User: The target is putative peptidase C1A from Helianthus annuus.

Target sequence: MIYISIFFNTGLCWACASVSCVEAFLTMKTGELLPLSVQQPMDTHRAQMCGSGSAPIAFQHMMQYGGLATEKDYPFTRKYGVSKYKPSALRITGYGRVPPYDLHALKWAIIHGPVTACIEATPEFCQHCQEGIFRGKFIFLNHVVLITGFGRTLYGERFFEIQNSWGTEWGNKGKTLIIDEGYCNLAAYAHYPTMYGI

Starting antibody Fv, with the heavy chain (HC) and light chain (LC) each numbered sequentially: VH: QVQLVESGGGLVKPGGSLRLSCAASGFTFSSAWMSWVRQAPGKGLEWVGRIKSKADSYTTDYAAPVKGRFTFSRDDSKNTLYLQMSSLKTEDTALYYCTTLLGSGGFGAGIFRYWGQGTLVTVSS VL: DIQMTQSPSSLSASVGDRVTITCRASQSINEFLNWYQQKPGKAPKFLIYAAVIRAGGVPSRFRGSGSGTDFTLTISSLQPEDFATYYCQQDFVVPFTFGQGTKVEIK

In silico complex, binder last:
Amino acid sequence: MIYISIFFNTGLCWACASVSCVEAFLTMKTGELLPLSVQQPMDTHRAQMCGSGSAPIAFQHMMQYGGLATEKDYPFTRKYGVSKYKPSALRITGYGRVPPYDLHALKWAIIHGPVTACIEATPEFCQHCQEGIFRGKFIFLNHVVLITGFGRTLYGERFFEIQNSWGTEWGNKGKTLIIDEGYCNLAAYAHYPTMYGI
Amino acid sequence: QVQLVESGGGLVKPGGSLRLSCAASGFTFSSAWMSWVRQAPGKGLEWVGRIKSKADSYTTDYAAPVKGRFTFSRDDSKNTLYLQMSSLKTEDTALYYCTTLLGSGGFGAGIFRYWGQGTLVTVSS
Amino acid sequence: DIQMTQSPSSLSASVGDRVTITCRASQSINEFLNWYQQKPGKAPKFLIYAAVIRAGGVPSRFRGSGSGTDFTLTISSLQPEDFATYYCQQDFVVPFTFGQGTKVEIK
């Protein structure tokens, strides 16, 4: 279970969210899911950083040398390892940043595909987000998730849909809803891949 | 409420030793990485080093000017961080802050979110 | 080691002014840049992380920007409580390093 992180607000989320973002974009464009390696960015960038990664770092890996291998060719081990060469299955051309704190720009980006974003993984978030819309404030952003959509309830409440990296037993099959309020800070540090053509 | 309280500063002669303490409360100390940052009078901030948690085997990193002379330790049962200083030099004169990061995940490990008020160390003949 | 250079070293401004402080890293630090505010006799106060993300409780008039080597902190409308010294700090690699500070004084 990938959600059994000893860190809860974890060093794996940046790679999981970023790879899932590219997988989703590729599936939207091609109609076929190609599972991609979360392990490869983890292994490649571990030694050069002070123990952390980010969506930009993961996307930069996917742009450069080697691109990103398939999950089959570079499988997940749950542990940081030594970087290995594997043939690239995918290379992106770049990535964009949603203008910080611009919720309109964030929604515009989401219309074009999933977007990586940051939340605060508080005890309240971890426990409450089994059901319904999460309404807590994100004060110290410490966890990377994938925004997969936004919408409105029958009663007019606006929300964002997010996919987490804590396995399918968490939330509603690994997903939850977050209230669309100005204090949610989802637009503070949001990024998306750019790919030209297929 | 997070609180960090430094103590143990004072006047010491060059070559001397001193032990600083930082009492912590309001967070899970045993899971936190802890740092020391110093500020010479009228000068800017300088990172002194850090000590990681038990999960990281209490490994340490020291800034070059203090490596070999300063030793960090912690007592998780007392929620206390320690800085043992030896072979002190006049350039070690500074206000010493205890600071910590209470989160990580996707960001750098040197975000100093909470700070104590500092304890003054004066190294003078 | 990564050197952090702030500009200007000091400035004088009036309440309501837009203030811009720059910070340059000697090599790329991606977005791993933090900003702190320090008033005389007080401990530093955490303002911004990841170059752009405001800490909890920090007013929206504070905005960070930049990536790579060039970063800015902007205060869109200076308030009386904003007169302080501001420090940038990189946390891309150990040793973590600070800029020399920018003192913002009332005119």
């Amino acid at each position: 279970m990938i959600y059994i992180s000893i860190f809860f607000n974890t060093g794996l989320c940046w790679a999981c969210a970023s790879v899932s973002c590219v997988e989703a974009f590729l599936t939207m464009k091609t109609g076929e899911l190609l599972p991609l390696s979360v392990q490869q960015p983890m292994d490649t960038h571990r030694a050069q950083m002070c123990g952390s990664g980010s969506a930009p770092i993961a996307f930069q890996h996917m742009m450069q040398y080697g691109g990103l291998a398939t999950e089959k060719d570079y499988p997940f081990t749950r542990k940081y390892g030594v970087s290995k060469y594997k043939p690239s299955a995918l290379r992106i051309t770049g990535y964009g940043r949603v203008p910080p704190y611009d919720l309109h720009a964030l929604k515009w980006a989401i219309i074009h595909g999933p977007v990586t974003a940051c939340i605060e993984a508080t005890p309240e978030f971890c426990q409450h987000c089994q059901e319904g819309i999460f309404r807590g404030k994100f004060i110290f952003l410490n966890h990377v998730v994938l925004i997969t959509g936004f919408g409105r309830t029958l009663y007019g409440e606006r929300f964002f849909e997010i996919q987490n990296s804590w396995g399918t037993e968490w939330g509603n099959k690994g997903k939850t809803l977050i209230i669309d309020e100005g204090y949610c800070n989802l637009a503070a540090y949001a990024h998306y891949p750019t790919m030209y053509g297929i | 409420q997070v609180q960090l309280v430094e103590s143990g500063g004072g006047l010491v002669k060059p070559g001397g030793s001193l032990r600083l303490s930082c009492a912590a409360s309001g967070f899970t100390f045993s899971s936190a990485w802890m740092s020391w940052v110093r500020q010479a009078p009228g000068k800017g901030l300088e990172w002194v080093g850090r000590i990681k948690s038990k999960a990281d085997s209490y490994t340490t990193d020291y800034a070059a000017p203090v490596k070999g002379r300063f030793t960090f330790s912690r007592d998780d049962s007392k929620n206390t961080l320690y800085l043992q200083m030896s072979s002190l030099k006049t350039e070690d004169t500074a206000l010493y802050y205890c600071t910590t990061l209470l989160g990580s995940g996707g960001f750098g490990a040197g975000i100093f979110r909470y700070w104590g008020q500092g304890t003054l160390v004066t190294v003078s003949s | 080691d990564i050197q952090m250079t702030q500009s200007p070293s000091s400035l004088s401004a009036s309440v309501g002014d837009r203030v811009t402080i720059t910070c340059r890293a000697s090599q790329s630090i991606n977005e791993f840049l933090n900003w702190y505010q320090q008033k005389p006799g007080k401990a530093p106060k955490f303002l911004i992380y990841a170059a752009v993300i405001r800490a909890g409780g920090v007013p929206s008039r504070f905005r960070g920007s930049g990536s790579g080597t060039d970063f800015t902190l902007t205060i869109s409308s200076l308030q009386p409580e904003d007169f302080a010294t501001y420090y940038c700090q990189q946390d891309f690699v150990v040793p973590f390093t600070f800029g020399q500070g920018t003192k913002v004084e009332i005119k």

Advisor: Every structure here, and every verdict on whether binding rises, falls or holds, is computed rather than measured.

User: In which direction does LC D91N push binding?

Advisor: Sharply downward, by prediction. LC D91, in CDR-L3, only grazes target C50, yet exchanging its carboxylate for a neutral amide leaves no reliable pose. That faint contact doesn't explain so large a loss.

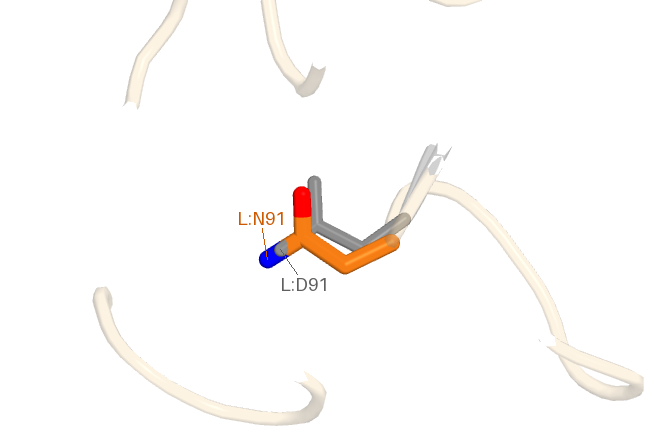
LC D91N, with no target residue near enough to draw; close-ups show old side chains in gray, new ones in orange and target residues in blue. In every panel, a dashed line is a polar contact in that particular model; a bond that most other predictions lack is treated as absent in the text.

User: True or false: with HC F107I and G108A plus LC Y49F and F92Y, the antibody binds less well than the starting design.

Advisor: True, it is predicted to bind far less well, with no dependable pose. HC F107, in CDR-H3, had rested against target C118, L141, N142 and Y189, while framework LC Y49 hydrogen-bonded to the target L141 backbone. Phenylalanine lacks the hydroxyl for such a bond, but blame can't be assigned among these mutations. HC G108 and LC F92 had only marginal contacts.

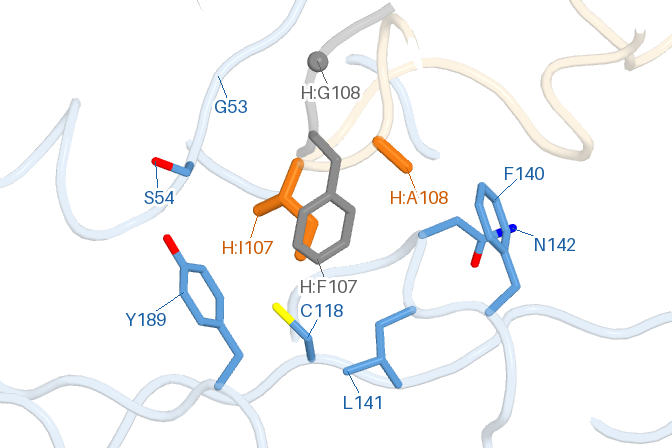
HC F107I and G108A, with target G53, S54, C118, F140, L141, N142 and Y189.

User: Would swapping the starting design for the LC F32L variant improve our hit?

Advisor: Yes, a large predicted improvement, making it the best design so far. Both side chains at this CDR-L1 position lie against target I57, but the pose shifts. HC R50, G106 and A109 gain hydrogen bonds to target C50, G53 and S52 respectively, while some packing on target F140 is lost. The smaller leucine may let the antibody settle against that loop.

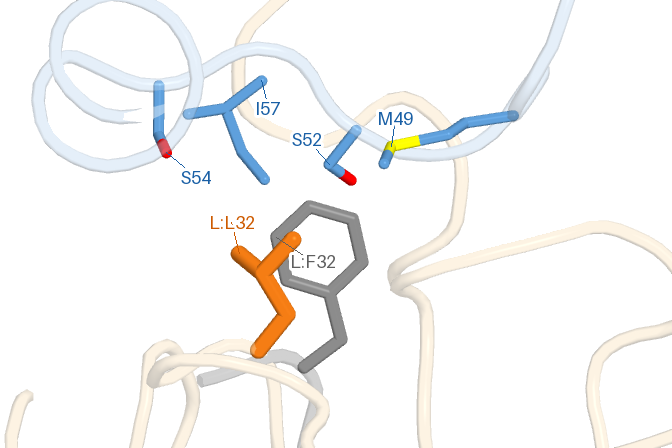
LC F32L, with target M49, S52, S54 and I57.

User: Does combining HC D56H with LC L32F, D91N and V94T reduce binding?

Advisor: Yes, the predicted reduction is large. In the best design so far, LC D91 hydrogen-bonds to target S52 and LC V94 touches target C50, and neither replacement keeps a stable contact. LC F32 still meets target I57, and HC 56 has no lasting contact either way. The loosened hold on the target's C50 to G53 loop is a plausible cause.

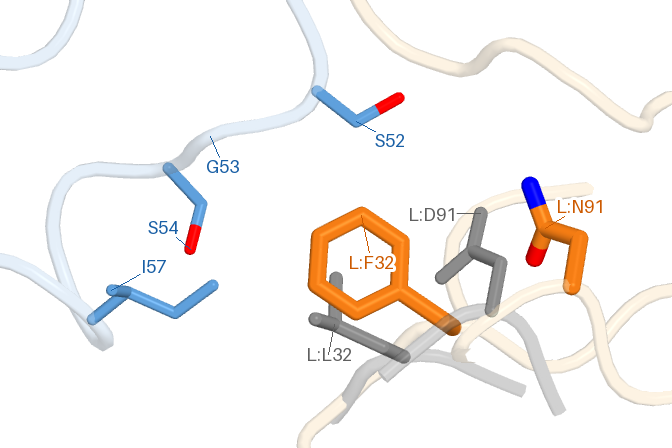
LC L32F and D91N, with target S52, G53, S54 and I57.

User: Does LC N30D with I53L tend to improve or spoil binding?

Advisor: It is predicted to spoil it badly, leaving no trustworthy pose. LC N30 had touched target I57 and hydrogen-bonded to target Q60, and LC I53, in CDR-L2, had nestled against target L141 and Y189. Aspartate cannot donate a side-chain hydrogen bond and leucine branches differently, so either could be responsible.

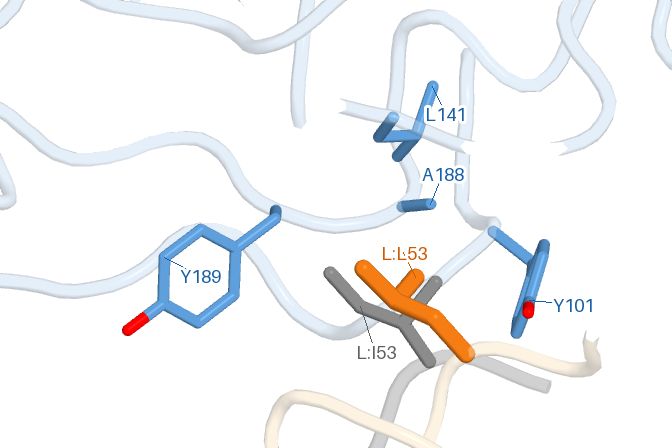
LC I53L, with target Y101, L141, A188 and Y189.

User: Which way does LC G56V move binding?

Advisor: Downward, in the prediction. The CDR-L2 glycine just brushes target I139 and F140. Valine packs against I139, but LC F92 and V94 lose their contacts with target M49 and C50. Added bulk at one edge may ease the opposite edge away.

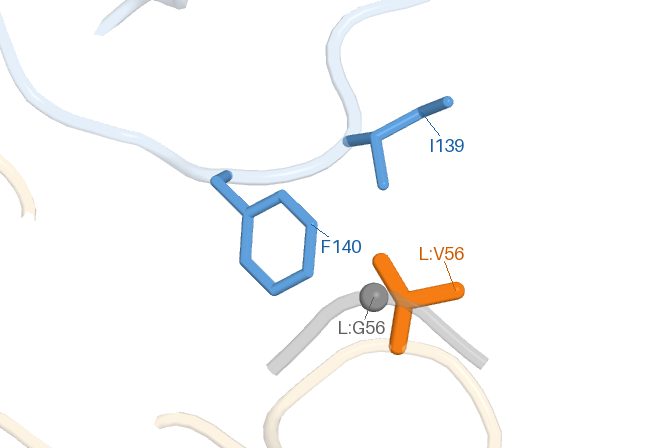
LC G56V, with target I139 and F140.

User: True or false: HC A109T and G110Y with LC Y49E and F92L bind less well than the best design so far.

Advisor: True, and by a wide predicted margin, with no credible pose. HC A109 and G110 had both hydrogen-bonded to target S52 through their backbones, an approach that larger side chains could obstruct. The design also puts a charge where LC Y49 met hydrophobic target L141, and removes the LC F92 ring from target M49 and I57.

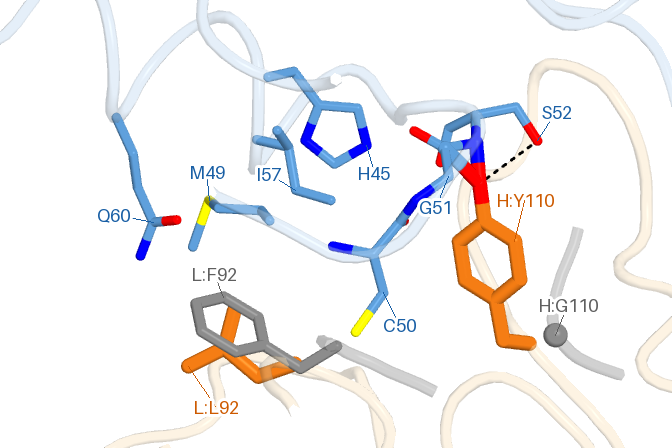
LC F92L and HC G110Y, with target H45, M49, C50, G51, S52, I57 and Q60.

User: Would switching to HC S104T and F107I with LC L32F and V94L improve our hit?

Advisor: No, it is predicted to be a lateral change, so it isn't kept. HC I107 holds the backbone bond to target G53 and the packing on C118, L141 and N142, but loses Y189. In a shifted pose, LC F32 reaches target R46 and S54 as well as I57. LC L94 gives up target C50, and HC 104 stays peripheral. Gains and losses appear to cancel, so both HC I107 and LC F32 can be accommodated in this combination.

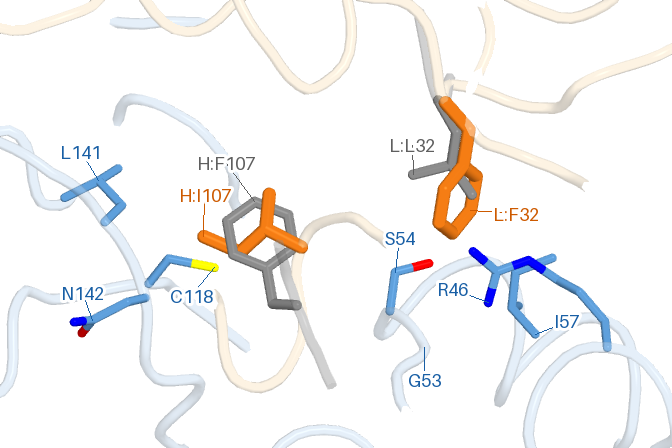
HC F107I and LC L32F, with target R46, G53, S54, I57, C118, L141 and N142.

User: Does HC G110L with LC I53F reduce binding?

Advisor: Yes, steeply in the prediction, and no convincing pose emerges. Leucine adds bulk where the HC G110 backbone bonded to target S52, and phenylalanine puts a ring where LC I53 fitted against target L141 and Y189. Crowding at either site could account for it.

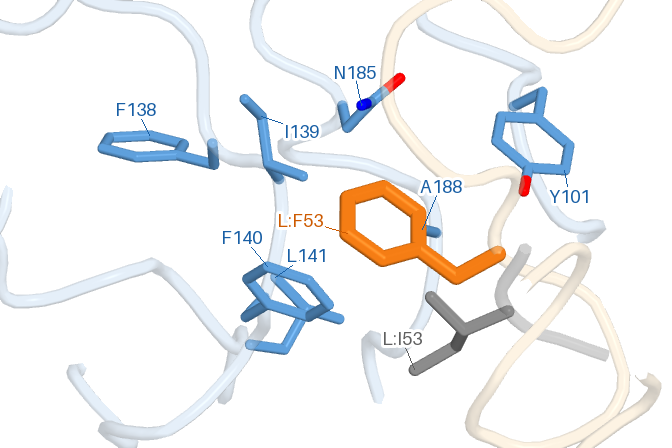
LC I53F, with target Y101, F138, I139, F140, L141, N185 and A188.

User: Is LC V52I likely to improve or spoil binding?

Advisor: It seems to do neither in the prediction, and valine stays. This CDR-L2 valine touches target P100. Isoleucine extends to target R97 and Y189 too, but LC R54 loses its packing on target Y101, which may offset the gain.

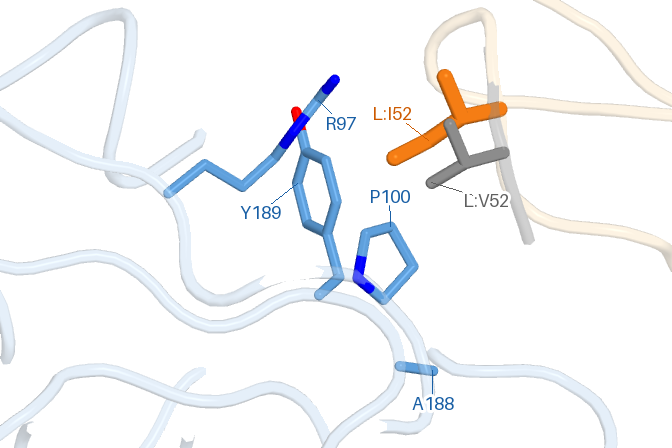
LC V52I, with target R97, P100, A188 and Y189.

User: In which direction do LC E31D and D91P push binding?

Advisor: Downward, as computed. LC E31, in CDR-L1, forms a salt bridge with target R97 and hydrogen bonds with Y189 and H191. The shorter aspartate keeps all but the H191 bond. Proline, lacking both a backbone NH and a carboxylate, loses the bonds LC D91 made to target S52, and HC A109 lets go of that serine too. Either mutation could contribute.

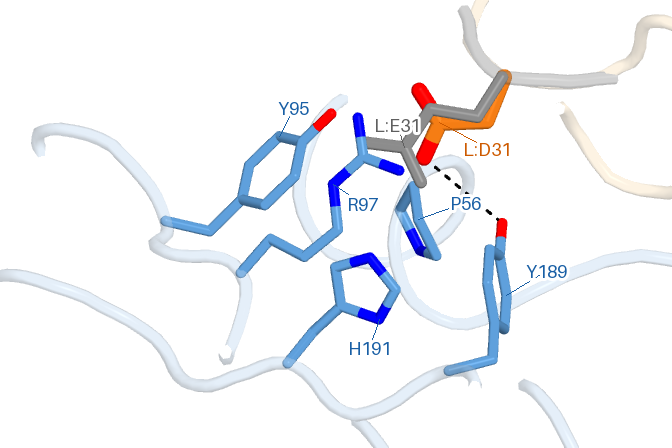
LC E31D, with target P56, Y95, R97, Y189 and H191.

User: True or false: HC G105Y and G108Y with LC N30W and E31G bind less well than the best design so far.

Advisor: True, the predicted loss is large and the pose becomes uncertain. Tyrosines replace flexible CDR-H3 glycines, of which HC G105 had a backbone bond to target Y80. Tryptophan replaces the LC N30 amide that bonded to target Q60, and glycine removes the LC E31 carboxylate serving target R97, Y189 and H191. These effects can't be separated.

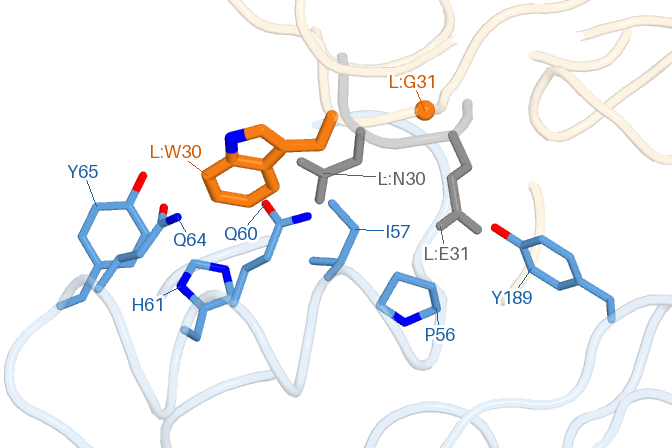
LC N30W and E31G, with target P56, I57, Q60, H61, Q64, Y65 and Y189.

User: Would adopting HC A109V with LC E31D improve our hit?

Advisor: Yes, a predicted improvement, and it becomes the best design so far. HC V109 keeps the backbone bond to target S52 and adds packing on target G51, while HC Y114 picks up target F140. LC D31 retains target Y189 but loses R97 and H191. The new packing may outweigh those losses, though neither mutation is tested alone.

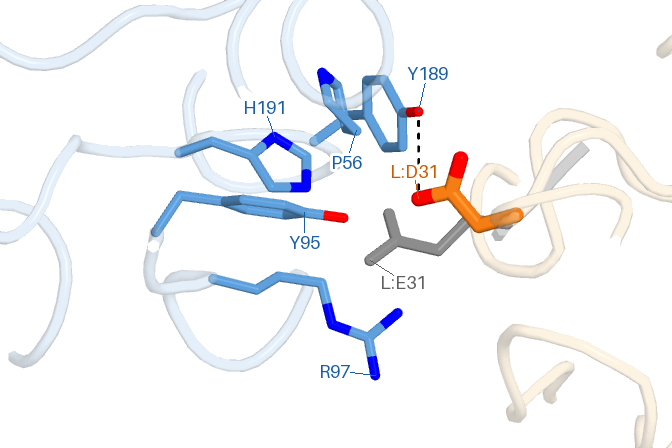
LC E31D, with target P56, Y95, R97, Y189 and H191.

User: From there, does HC V109A with LC I29V, D31E and V93T reduce binding?

Advisor: No, it is predicted to increase it, giving a new best design so far. The previous two mutations are undone and the pose shifts. LC E31 regains its salt bridge to target R97 and its bond to H191. LC T93 adds a hydroxyl where valine only skimmed the target, and hydrogen-bonds to the target Q48 backbone. HC A109 now has no lasting contact, and LC 29 has none before or after. The added polar bonds may explain the gain, but no single mutation can be credited.

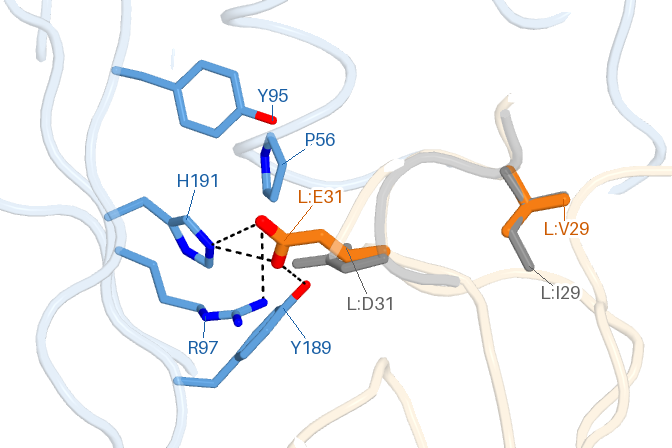
LC D31E and I29V, with target P56, Y95, R97, Y189 and H191.

User: Does HC G106Y with LC Y49L tend to improve or spoil binding?

Advisor: It is expected to spoil it severely, with no reliable pose remaining. HC G106 had bonded backbone to backbone with target G53, where a tyrosine may not fit. Leucine at LC 49 lacks both the ring that lay against target F140 and L141 and the hydroxyl suited to bonding with the L141 backbone.

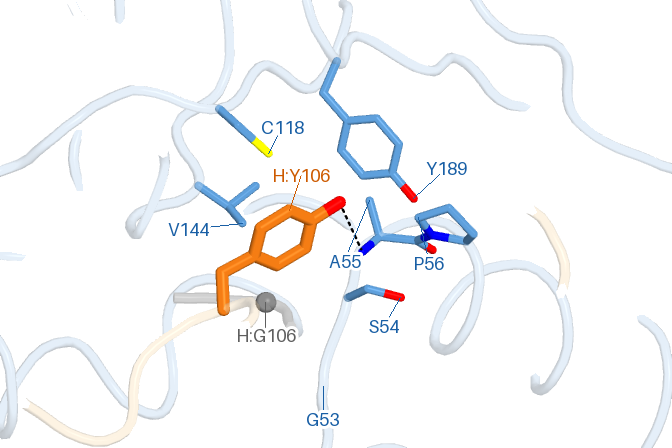
HC G106Y, with target G53, S54, A55, P56, C118, V144 and Y189.

User: Which way does LC V52M move binding?

Advisor: Far downward, by prediction. Valine sits against target P100 and Y189, whereas methionine touches R97 instead. The pose shifts, pulling LC N30 off target P56 and I57, and LC E31 off P56. Since isoleucine was tolerated earlier, the site seems to prefer a compact, beta-branched side chain to a long, flexible one.

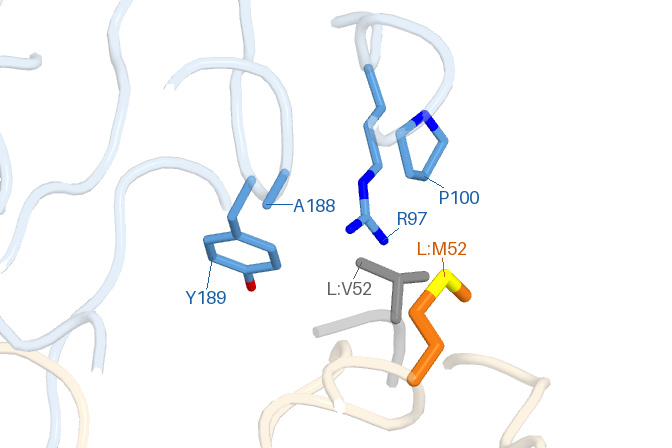
LC V52M, with target R97, P100, A188 and Y189.

User: True or false: HC F107A with LC A50K binds less well than the best design so far.

Advisor: True, it is predicted to bind less well. HC F107 had backbone bonds to target S52 and G53 and packed against C118, L141, N142 and Y189. In the shifted pose, alanine loses all of these and touches target F8 instead. LC 50, in CDR-L2, meets target Y189 as either residue. Removing the ring looks the likelier cause, although lysine may contribute.

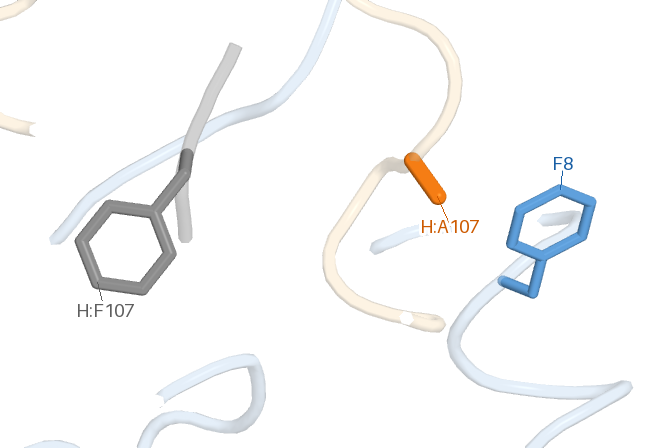
HC F107A, with the old binder laid onto the new pose and target F8 drawn.

User: Which design is best overall, and what does this target want from a binder?

Advisor: The best carries LC I29V, F32L and V93T, and is predicted to bind far better than the starting design, with a confidently modelled interface.

Final sequence: VH: QVQLVESGGGLVKPGGSLRLSCAASGFTFSSAWMSWVRQAPGKGLEWVGRIKSKADSYTTDYAAPVKGRFTFSRDDSKNTLYLQMSSLKTEDTALYYCTTLLGSGGFGAGIFRYWGQGTLVTVSS VL: DIQMTQSPSSLSASVGDRVTITCRASQSVNELLNWYQQKPGKAPKFLIYAAVIRAGGVPSRFRGSGSGTDFTLTISSLQPEDFATYYCQQDFTVPFTFGQGTKVEIK

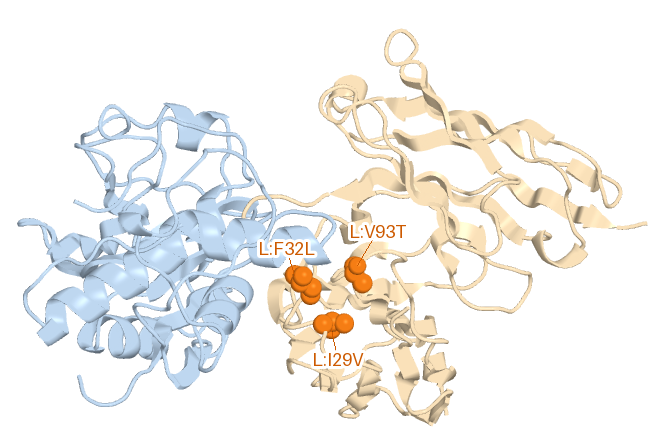
The final complex, with the target in pale blue, the binder in pale orange and side chains that differ from the start as orange spheres.

The predictions favor a sizeable hydrophobic residue at HC 107 against target C118, L141, N142 and Y189, with backbone bonds from HC G106 and F107 to target G53. Target F140 and L141 suit nonpolar packing from LC F46, Y49 and I53 and HC I111, with LC Y49 also bonding to the L141 backbone. LC 52 does best as valine or isoleucine beside target P100.

On the polar side, they favor an acid at LC 31, with glutamate reaching target R97, Y189 and H191. The best design also pairs LC N30 with target Q60 and LC T93 with the target Q48 backbone. Leucine at LC 32 gives the only gain traceable to a single mutation.

The predictions argue against LC D91N, G56V and V52M, each harmful alone. Replacing the CDR-H3 glycines, LC Y49 or LC I53 also looks risky, though that evidence comes only from combined mutations.